Researcher: The target is a DUF4160 domain-containing protein from Gammaproteobacteria, possibly just one domain of it: MGYLIRCSFLDWFDMPTLLLQEGFKFFFYANEHEPKHIHVEKAGEFAKIEWATLHVVHNYMKPKDLKKVLSIVEANKESFERKWDEYFNQR

The starting binder is a nanobody: QVQLQESGGGLVQAGGSLRLSCAASGTIDDIFTEGWYRQAPGKEREFVAAILILGSTTYADSVKGRFTISRDNAKNTVYLQMNSLKPEDTAVYYCAVLAVNEEEDETRNYWGQGTQVTVSS

Co-folded model of the target and the binder:
């Protein structure tokens, strides 16, 4: 019934928000299953962080902003995990 | 500048223990995360353990309950206590740090040279 709607193209454009805080938007891509990543942006700055380890995979943020981002992610890891699980486990 | 030096590797029998040390030089004010990775022959480097910026720790599933990461802030040293070692733990172990590169005003991953751990059956 909804197979084409759950196809990778529609999932690619869906970017569920994990958190909006201090001008940072934390989100994930619906088509990004494994390994899980957190994407974060602020005013043209961007970072991609591996979920499980919080290893920074790509970083285009100023050091100050990245420091705050990593602190926010660590403090919200359980909440982000719940939101991730709720999104993908709705089926 | 951050310089990392691992030590404490060696040969040990299965079931034994080792403690790895990673000493950082150059007064480390802007370290964001610290961790250990390992690479066995013919395999890709894999995550082992990390201390995150607020102080919580994470571990790979394969080492949970056997390995403990800790930090001595006075010595700028991170430790990996490895207990109940198995032959599958045989690898070169690398210390890694995410920190600010002051000359470039950017954040970088720094790596040590690695220390060999060999676990015999």
């Amino acid at each position: 019934m909804g197979y084409l709607i759950r196809c990778s193209f529609l999932d690619w454009f869906d970017m569920p928000t994990l958190l909006l805080q201090e001008g940072f938007k934390f989100f994930f891509y619906a088509n990004e299953h494994e390994p899980k990543h957190i994407h974060v942006e602020k005013a043209g700055e961007f970072a991609k962080i591996e979920w499980a380890t919080l290893h920074v995979v790509h970083n285009y943020m100023k050091p100050k902003d990245l420091k705050k981002v990593l602190s926010i992610v660590e403090a919200n890891k359980e909440s982000f995990e719940r939101k991730w699980d709720e999104y993908f486990n709705q089926r | 500048q951050v310089q990392l030096q691992e030590s404490g590797g060696g040969l040990v029998q299965a079931g034994g223990s080792l403690r790895l040390s990673c000493a950082a030089s150059g007064t480390i004010d802007d370290i964001f995360t610290e961790g250990w990775y390992r690479q066995a022959p013919g395999k890709e480097r894999e995550f082992v353990a990390a201390i995150l910026i607020l102080g919580s720790t994470t571990y790979a599933d394969s080492v949970k309950g056997r390995f403990t990461i800790s930090r001595d802030n006075a010595k700028n040293t991170v430790y990996l206590q490895m207990n109940s070692l198995k032959p599958e733990d045989t690898a070169v172990y690398y210390c890694a740090v995410l920190a600010v590169n002051e000359e470039e005003d950017e954040t970088r991953n720094y790596w040590g040279q690695g220390t060999q751990v060999t676990v015999s059956s």

Where do they meet?

Modeller: Mainly along a target helix and a nearby loop. I number each chain sequentially, without an antibody scheme. The binder's F32, in CDR1, rests against target L66, K67 and L70. CDR2 residues 52 to 56 gather around target E74, offering it backbone hydrogen bonds. In CDR3, L98 meets target V56 and T107 meets target L66, while framework F47 lies against target T53. All the structures and binding effects here are computed predictions, not experimental measurements.

Researcher: What happens when the binder takes L52->T and S56->T together?

Modeller: The design ranks far worse. L52 originally lies against target L54 and E74, and S56 hydrogen-bonds to E74. Threonine branches close to the backbone and may fit this loop poorly, but the variant has no reliable pose, and neither edit can be blamed alone.

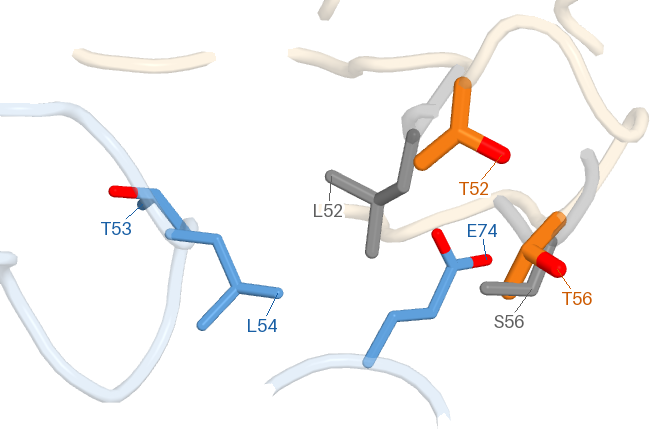
Binder edits L52->T and S56->T, overlaid on the earlier pose, with old side chains gray, new ones orange and target T53, L54 and E74 blue. These views use one predicted model apiece and draw its polar contacts as dashes; the discussion ignores those that don't recur across predictions.

Researcher: And L54->P in the binder's CDR2?

Modeller: Computed binding goes down sharply. The leucine touches target S71, E74 and A75, and its backbone hydrogen-bonds to E74. Proline lacks an amide hydrogen and restricts the backbone, so it could disrupt that bond, though its placement is uncertain.

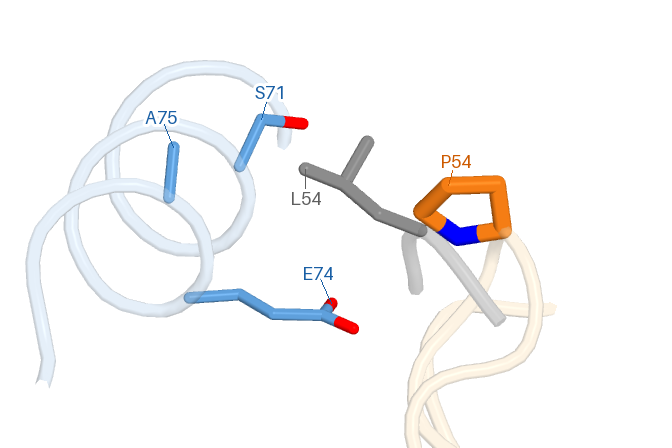
Binder edit L54->P, overlaid on the earlier pose, with target S71, E74 and A75.

Researcher: How about L54->H at the same position?

Modeller: Predicted affinity is much lower. A polar ring replaces the leucine lying along the target helix, and no dependable pose emerges. The starting design may rely on that leucine's packing.

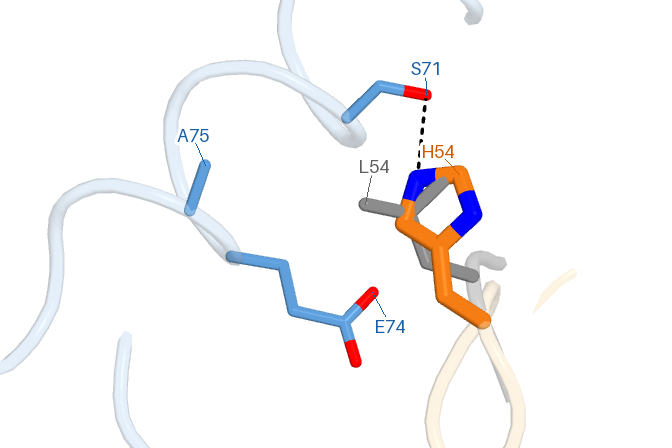
Binder edit L54->H beside target S71, E74 and A75.

Researcher: What do I53->S in CDR2 and T107->A in CDR3 do?

Modeller: Together they rank far worse. I53 covers target K67, L70 and S71, and T107 touches target L66. Both replacements are smaller, so lost packing is plausible, but this trial neither separates them nor yields a trustworthy complex.

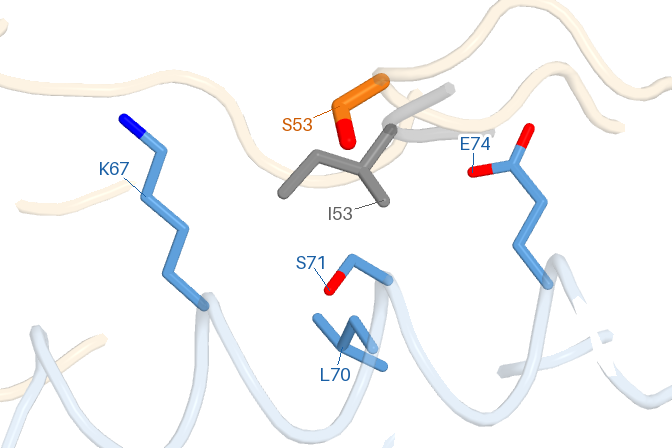
Binder edit I53->S with target K67, L70, S71 and E74.

Researcher: What about D105->Y in CDR3?

Modeller: Computed binding is essentially unchanged, so the edit is not kept. Aspartate only grazes target P63, whereas tyrosine settles against it, and binder D30 gains a salt bridge to target K67. Extra contacts need not improve a prediction.

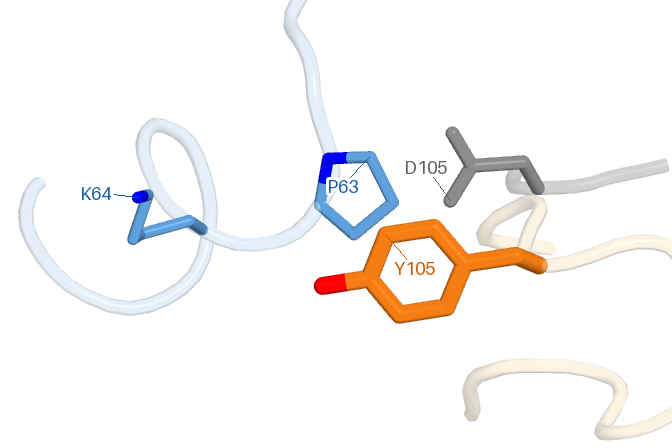
Binder edit D105->Y near target P63 and K64.

Researcher: How does the binder fare with L54->A and S56->Y?

Modeller: It is predicted to bind far more weakly. Both original residues hydrogen-bond to target E74. Alanine offers the helix less surface, and tyrosine puts a large ring in place of serine's compact side chain. Either could matter, and the new arrangement is unresolved.

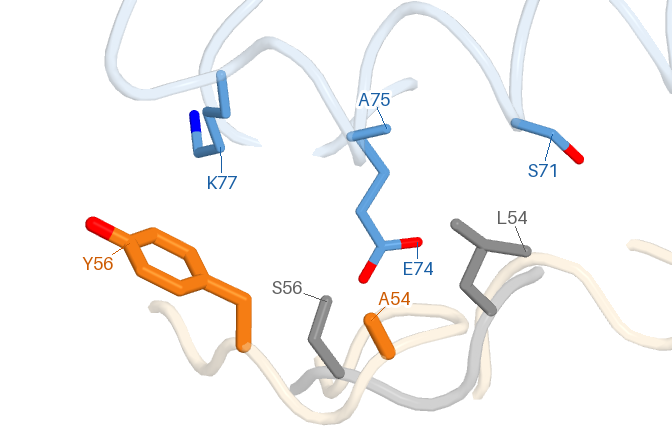
Binder edits L54->A and S56->Y with target S71, E74, A75 and K77.

Researcher: What follows from F32->G in CDR1?

Modeller: Predicted affinity is far lower. The phenylalanine ring spans target L66, K67 and L70, while glycine holds no lasting contact. Binder D30 and V100 pick up target K67, and binder E102 reaches target K64, but these apparently cannot replace the ring's hydrophobic packing.

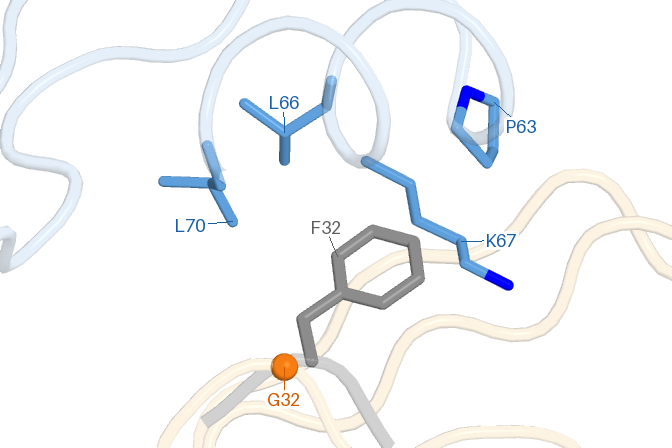
Binder edit F32->G with target P63, L66, K67 and L70.

Researcher: And I53->M in CDR2 with E106->D in CDR3?

Modeller: That pair ranks worse. Methionine keeps isoleucine's contacts, and either acid at 106 only skims target P63. Binder D30, T33 and L52 even gain contacts with target K67, L54 and T53, respectively. The contacts do not explain the decline.

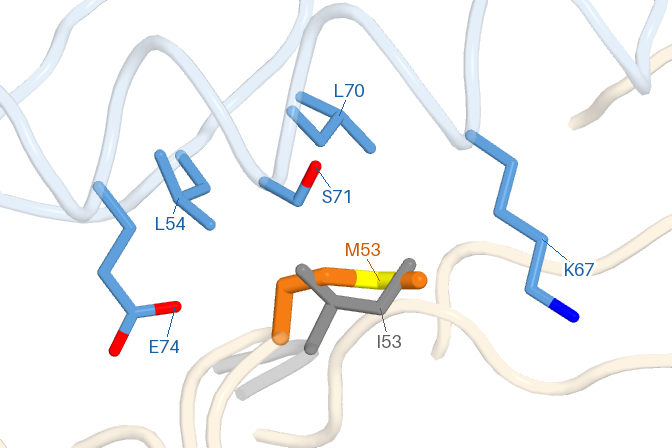
Binder edit I53->M with target L54, K67, L70, S71 and E74.

Researcher: What does the binder edit L54->F give?

Modeller: Computed binding goes down steeply. Phenylalanine is hydrophobic like leucine, yet the binder no longer takes a well-defined position. Hydrophobicity alone seems insufficient beside target S71, E74 and A75. The starting sequence remains the best design so far.

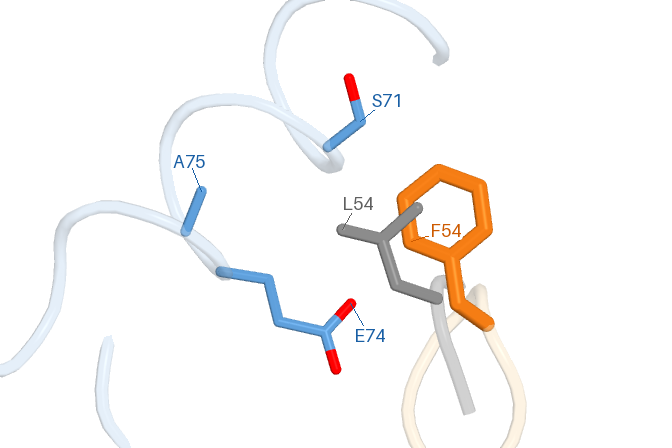
Binder edit L54->F beside target S71, E74 and A75.

Researcher: What about D30->E in CDR1 with T107->A in CDR3?

Modeller: This variant is predicted to bind more tightly and becomes the best design so far, carrying both edits forward. D30 has no stable target contact, but E30 lies against target K67 and forms a salt bridge with it, plausibly helped by its extra methylene. Binder position 107 trades packing against target L66 for a backbone hydrogen bond to target N59, and binder F32 gains target P63.

Neither edit earns the credit alone. Still, T107->A is tolerated here, which points toward I53->S as the problem in their earlier pairing.

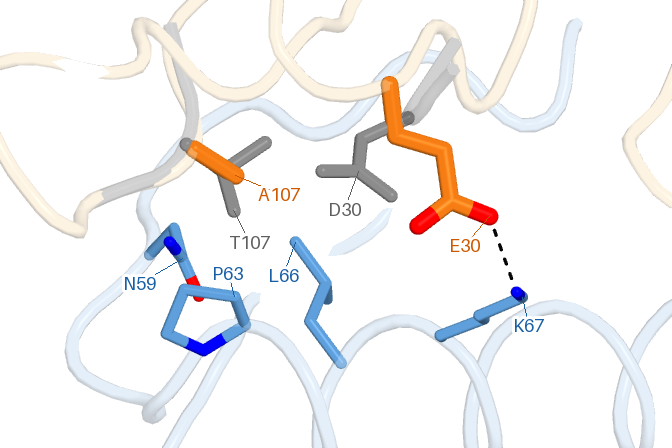
Binder edits D30->E and T107->A with target N59, P63, L66 and K67.

Researcher: From that design, what does L52->D in CDR2 do?

Modeller: It ranks far worse. Leucine sits against target L54 and E74, so aspartate would put a negative charge beside a hydrophobic residue and another acid. Lost packing and repulsion are reasonable inferences, though there is no reliable pose to check.

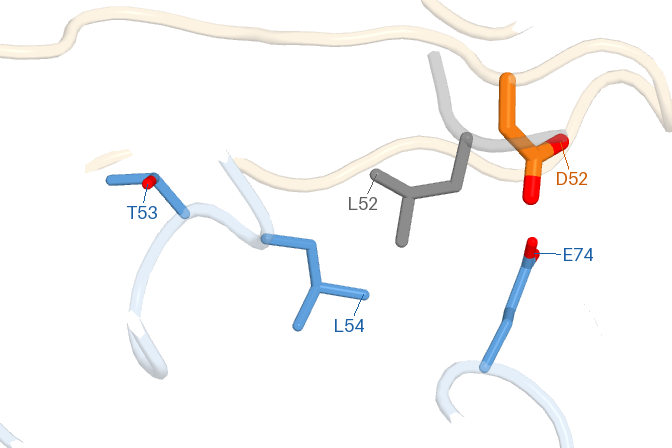
Binder edit L52->D, overlaid on the earlier pose, with target T53, L54 and E74.

Researcher: And D105->F in CDR3?

Modeller: Predicted affinity stays about level, and D105 is retained. Both side chains merely brush target P63. With the tyrosine result, this suggests that an aromatic ring adds little at this edge of the interface.

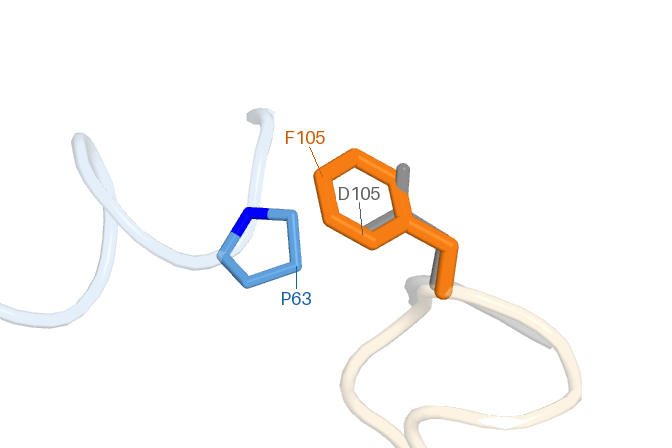
Binder edit D105->F near target P63.

Researcher: What does the binder edit L54->H do in this background?

Modeller: It ranks about the same as the best design so far and is not kept. Histidine touches and hydrogen-bonds to target S71 but gives up leucine's contacts with E74. Binder I53 loses its packing against target K67 and S71 and its backbone bond to E74. Meanwhile, binder T33 and I53 gain target L54, and binder L52 gains target T53.

The same edit ranks far worse in the starting design. Perhaps E30 and A107 support the interface enough to let CDR2 rearrange.

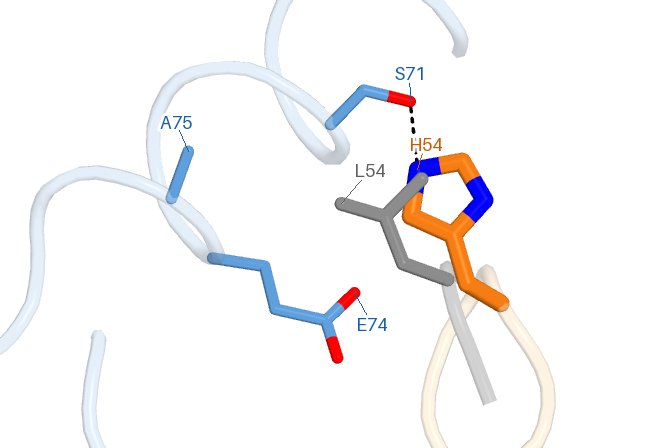
Binder edit L54->H with target S71, E74 and A75.

Researcher: What about N109->Y in CDR3?

Modeller: Computed binding goes up, and the edit joins the best design so far. Asparagine hydrogen-bonds to the backbone of target V56. Tyrosine preserves that bond, rests against target H55 and V56, and hydrogen-bonds to H55. The binder's framework Y37 also gains contact with H55. A ring bearing a hydroxyl probably suits this loop by offering both packing surface and a polar partner.

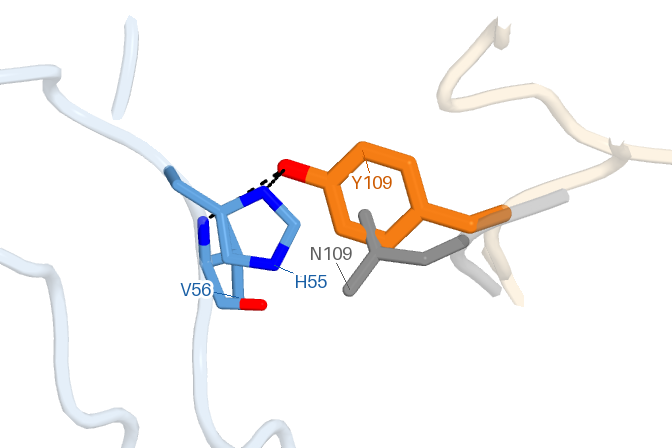
Binder edit N109->Y with target H55 and V56.

Researcher: How do I53->Y and E106->V affect the binder?

Modeller: Its predicted affinity is much lower, so neither is kept. Tyrosine retains isoleucine's contacts with the helix, and position 106 still hardly reaches target P63. Binder T33 and L52 gain target L54 and T53, respectively, while binder Y37 loses target H55. The larger ring may shift the binder, but the edits are not separated, and the contacts poorly explain so large a drop.

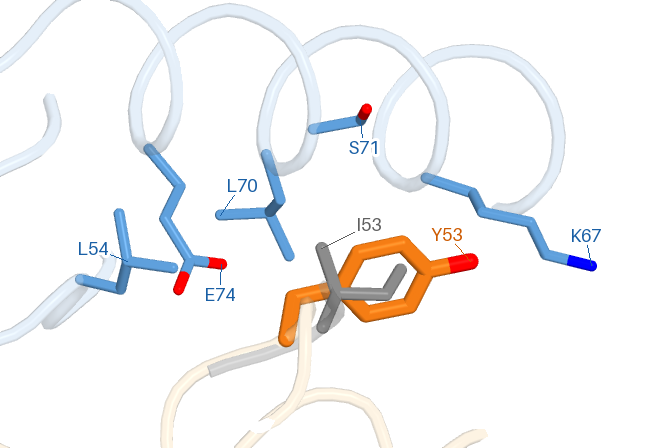
Binder edit I53->Y with target L54, K67, L70, S71 and E74.

Researcher: And the binder edits F32->N and L54->E?

Modeller: That design is predicted to bind much more weakly. Asparagine removes the ring covering target P63, L66, K67 and L70, while glutamate brings a negative charge near target E74. Either could hurt, and the prediction settles on no convincing complex.

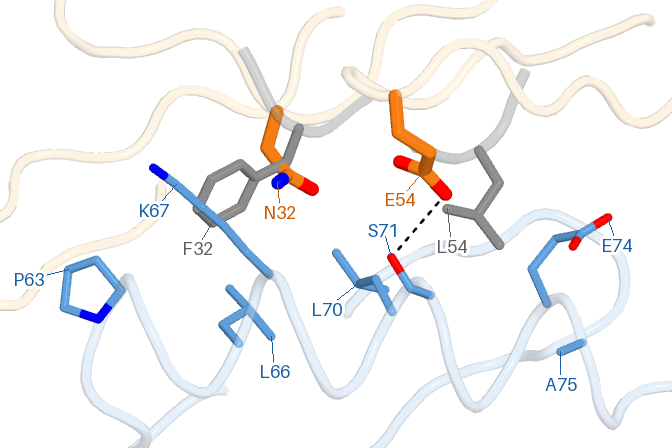
Binder edits F32->N and L54->E with target P63, L66, K67, L70, S71, E74 and A75.

Researcher: Which design is best overall?

Modeller: The one carrying D30->E, T107->A and N109->Y, which ranks far better than the start and has a confidently predicted interface: QVQLQESGGGLVQAGGSLRLSCAASGTIDEIFTEGWYRQAPGKEREFVAAILILGSTTYADSVKGRFTISRDNAKNTVYLQMNSLKPEDTAVYYCAVLAVNEEEDEARYYWGQGTQVTVSS

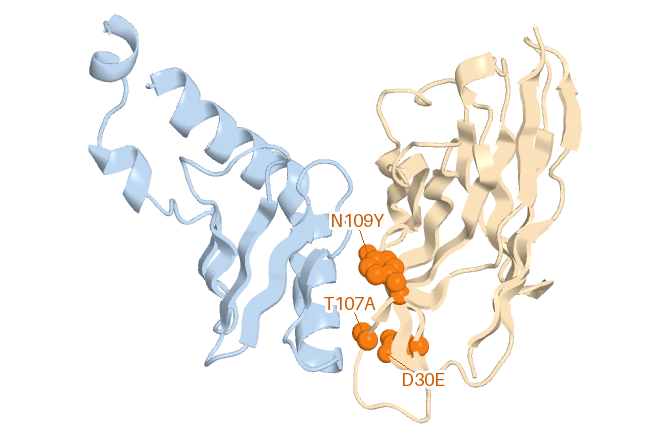
The whole final complex, with the target pale blue, the binder pale orange and side chains that differ from the start as orange spheres.

Researcher: So what does this target want from a binder?

Modeller: The predictions favor hydrophobic cover for its helix, with an aromatic ring at binder position 32 and aliphatic side chains at 52 and 53. Target E74 takes hydrogen bonds from the binder's backbone at 53 to 56 and from the small side chain of S56. Leucine is the safest choice at binder position 54, although histidine is tolerated alongside E30 and A107.

Around that core, the predictions favor glutamate at 30 reaching target K67, tried only together with alanine at 107, and tyrosine at 109 against target H55 and V56. Binder Y37, F47, L98 and V100 add contacts, though no trial varies them.

They argue against stripping the ring from 32, placing an acid at 52, or putting proline or phenylalanine at 54. Replacements at 53 and 56 also rank worse, though always in paired edits, and aromatic rings at 105 bring no predicted gain.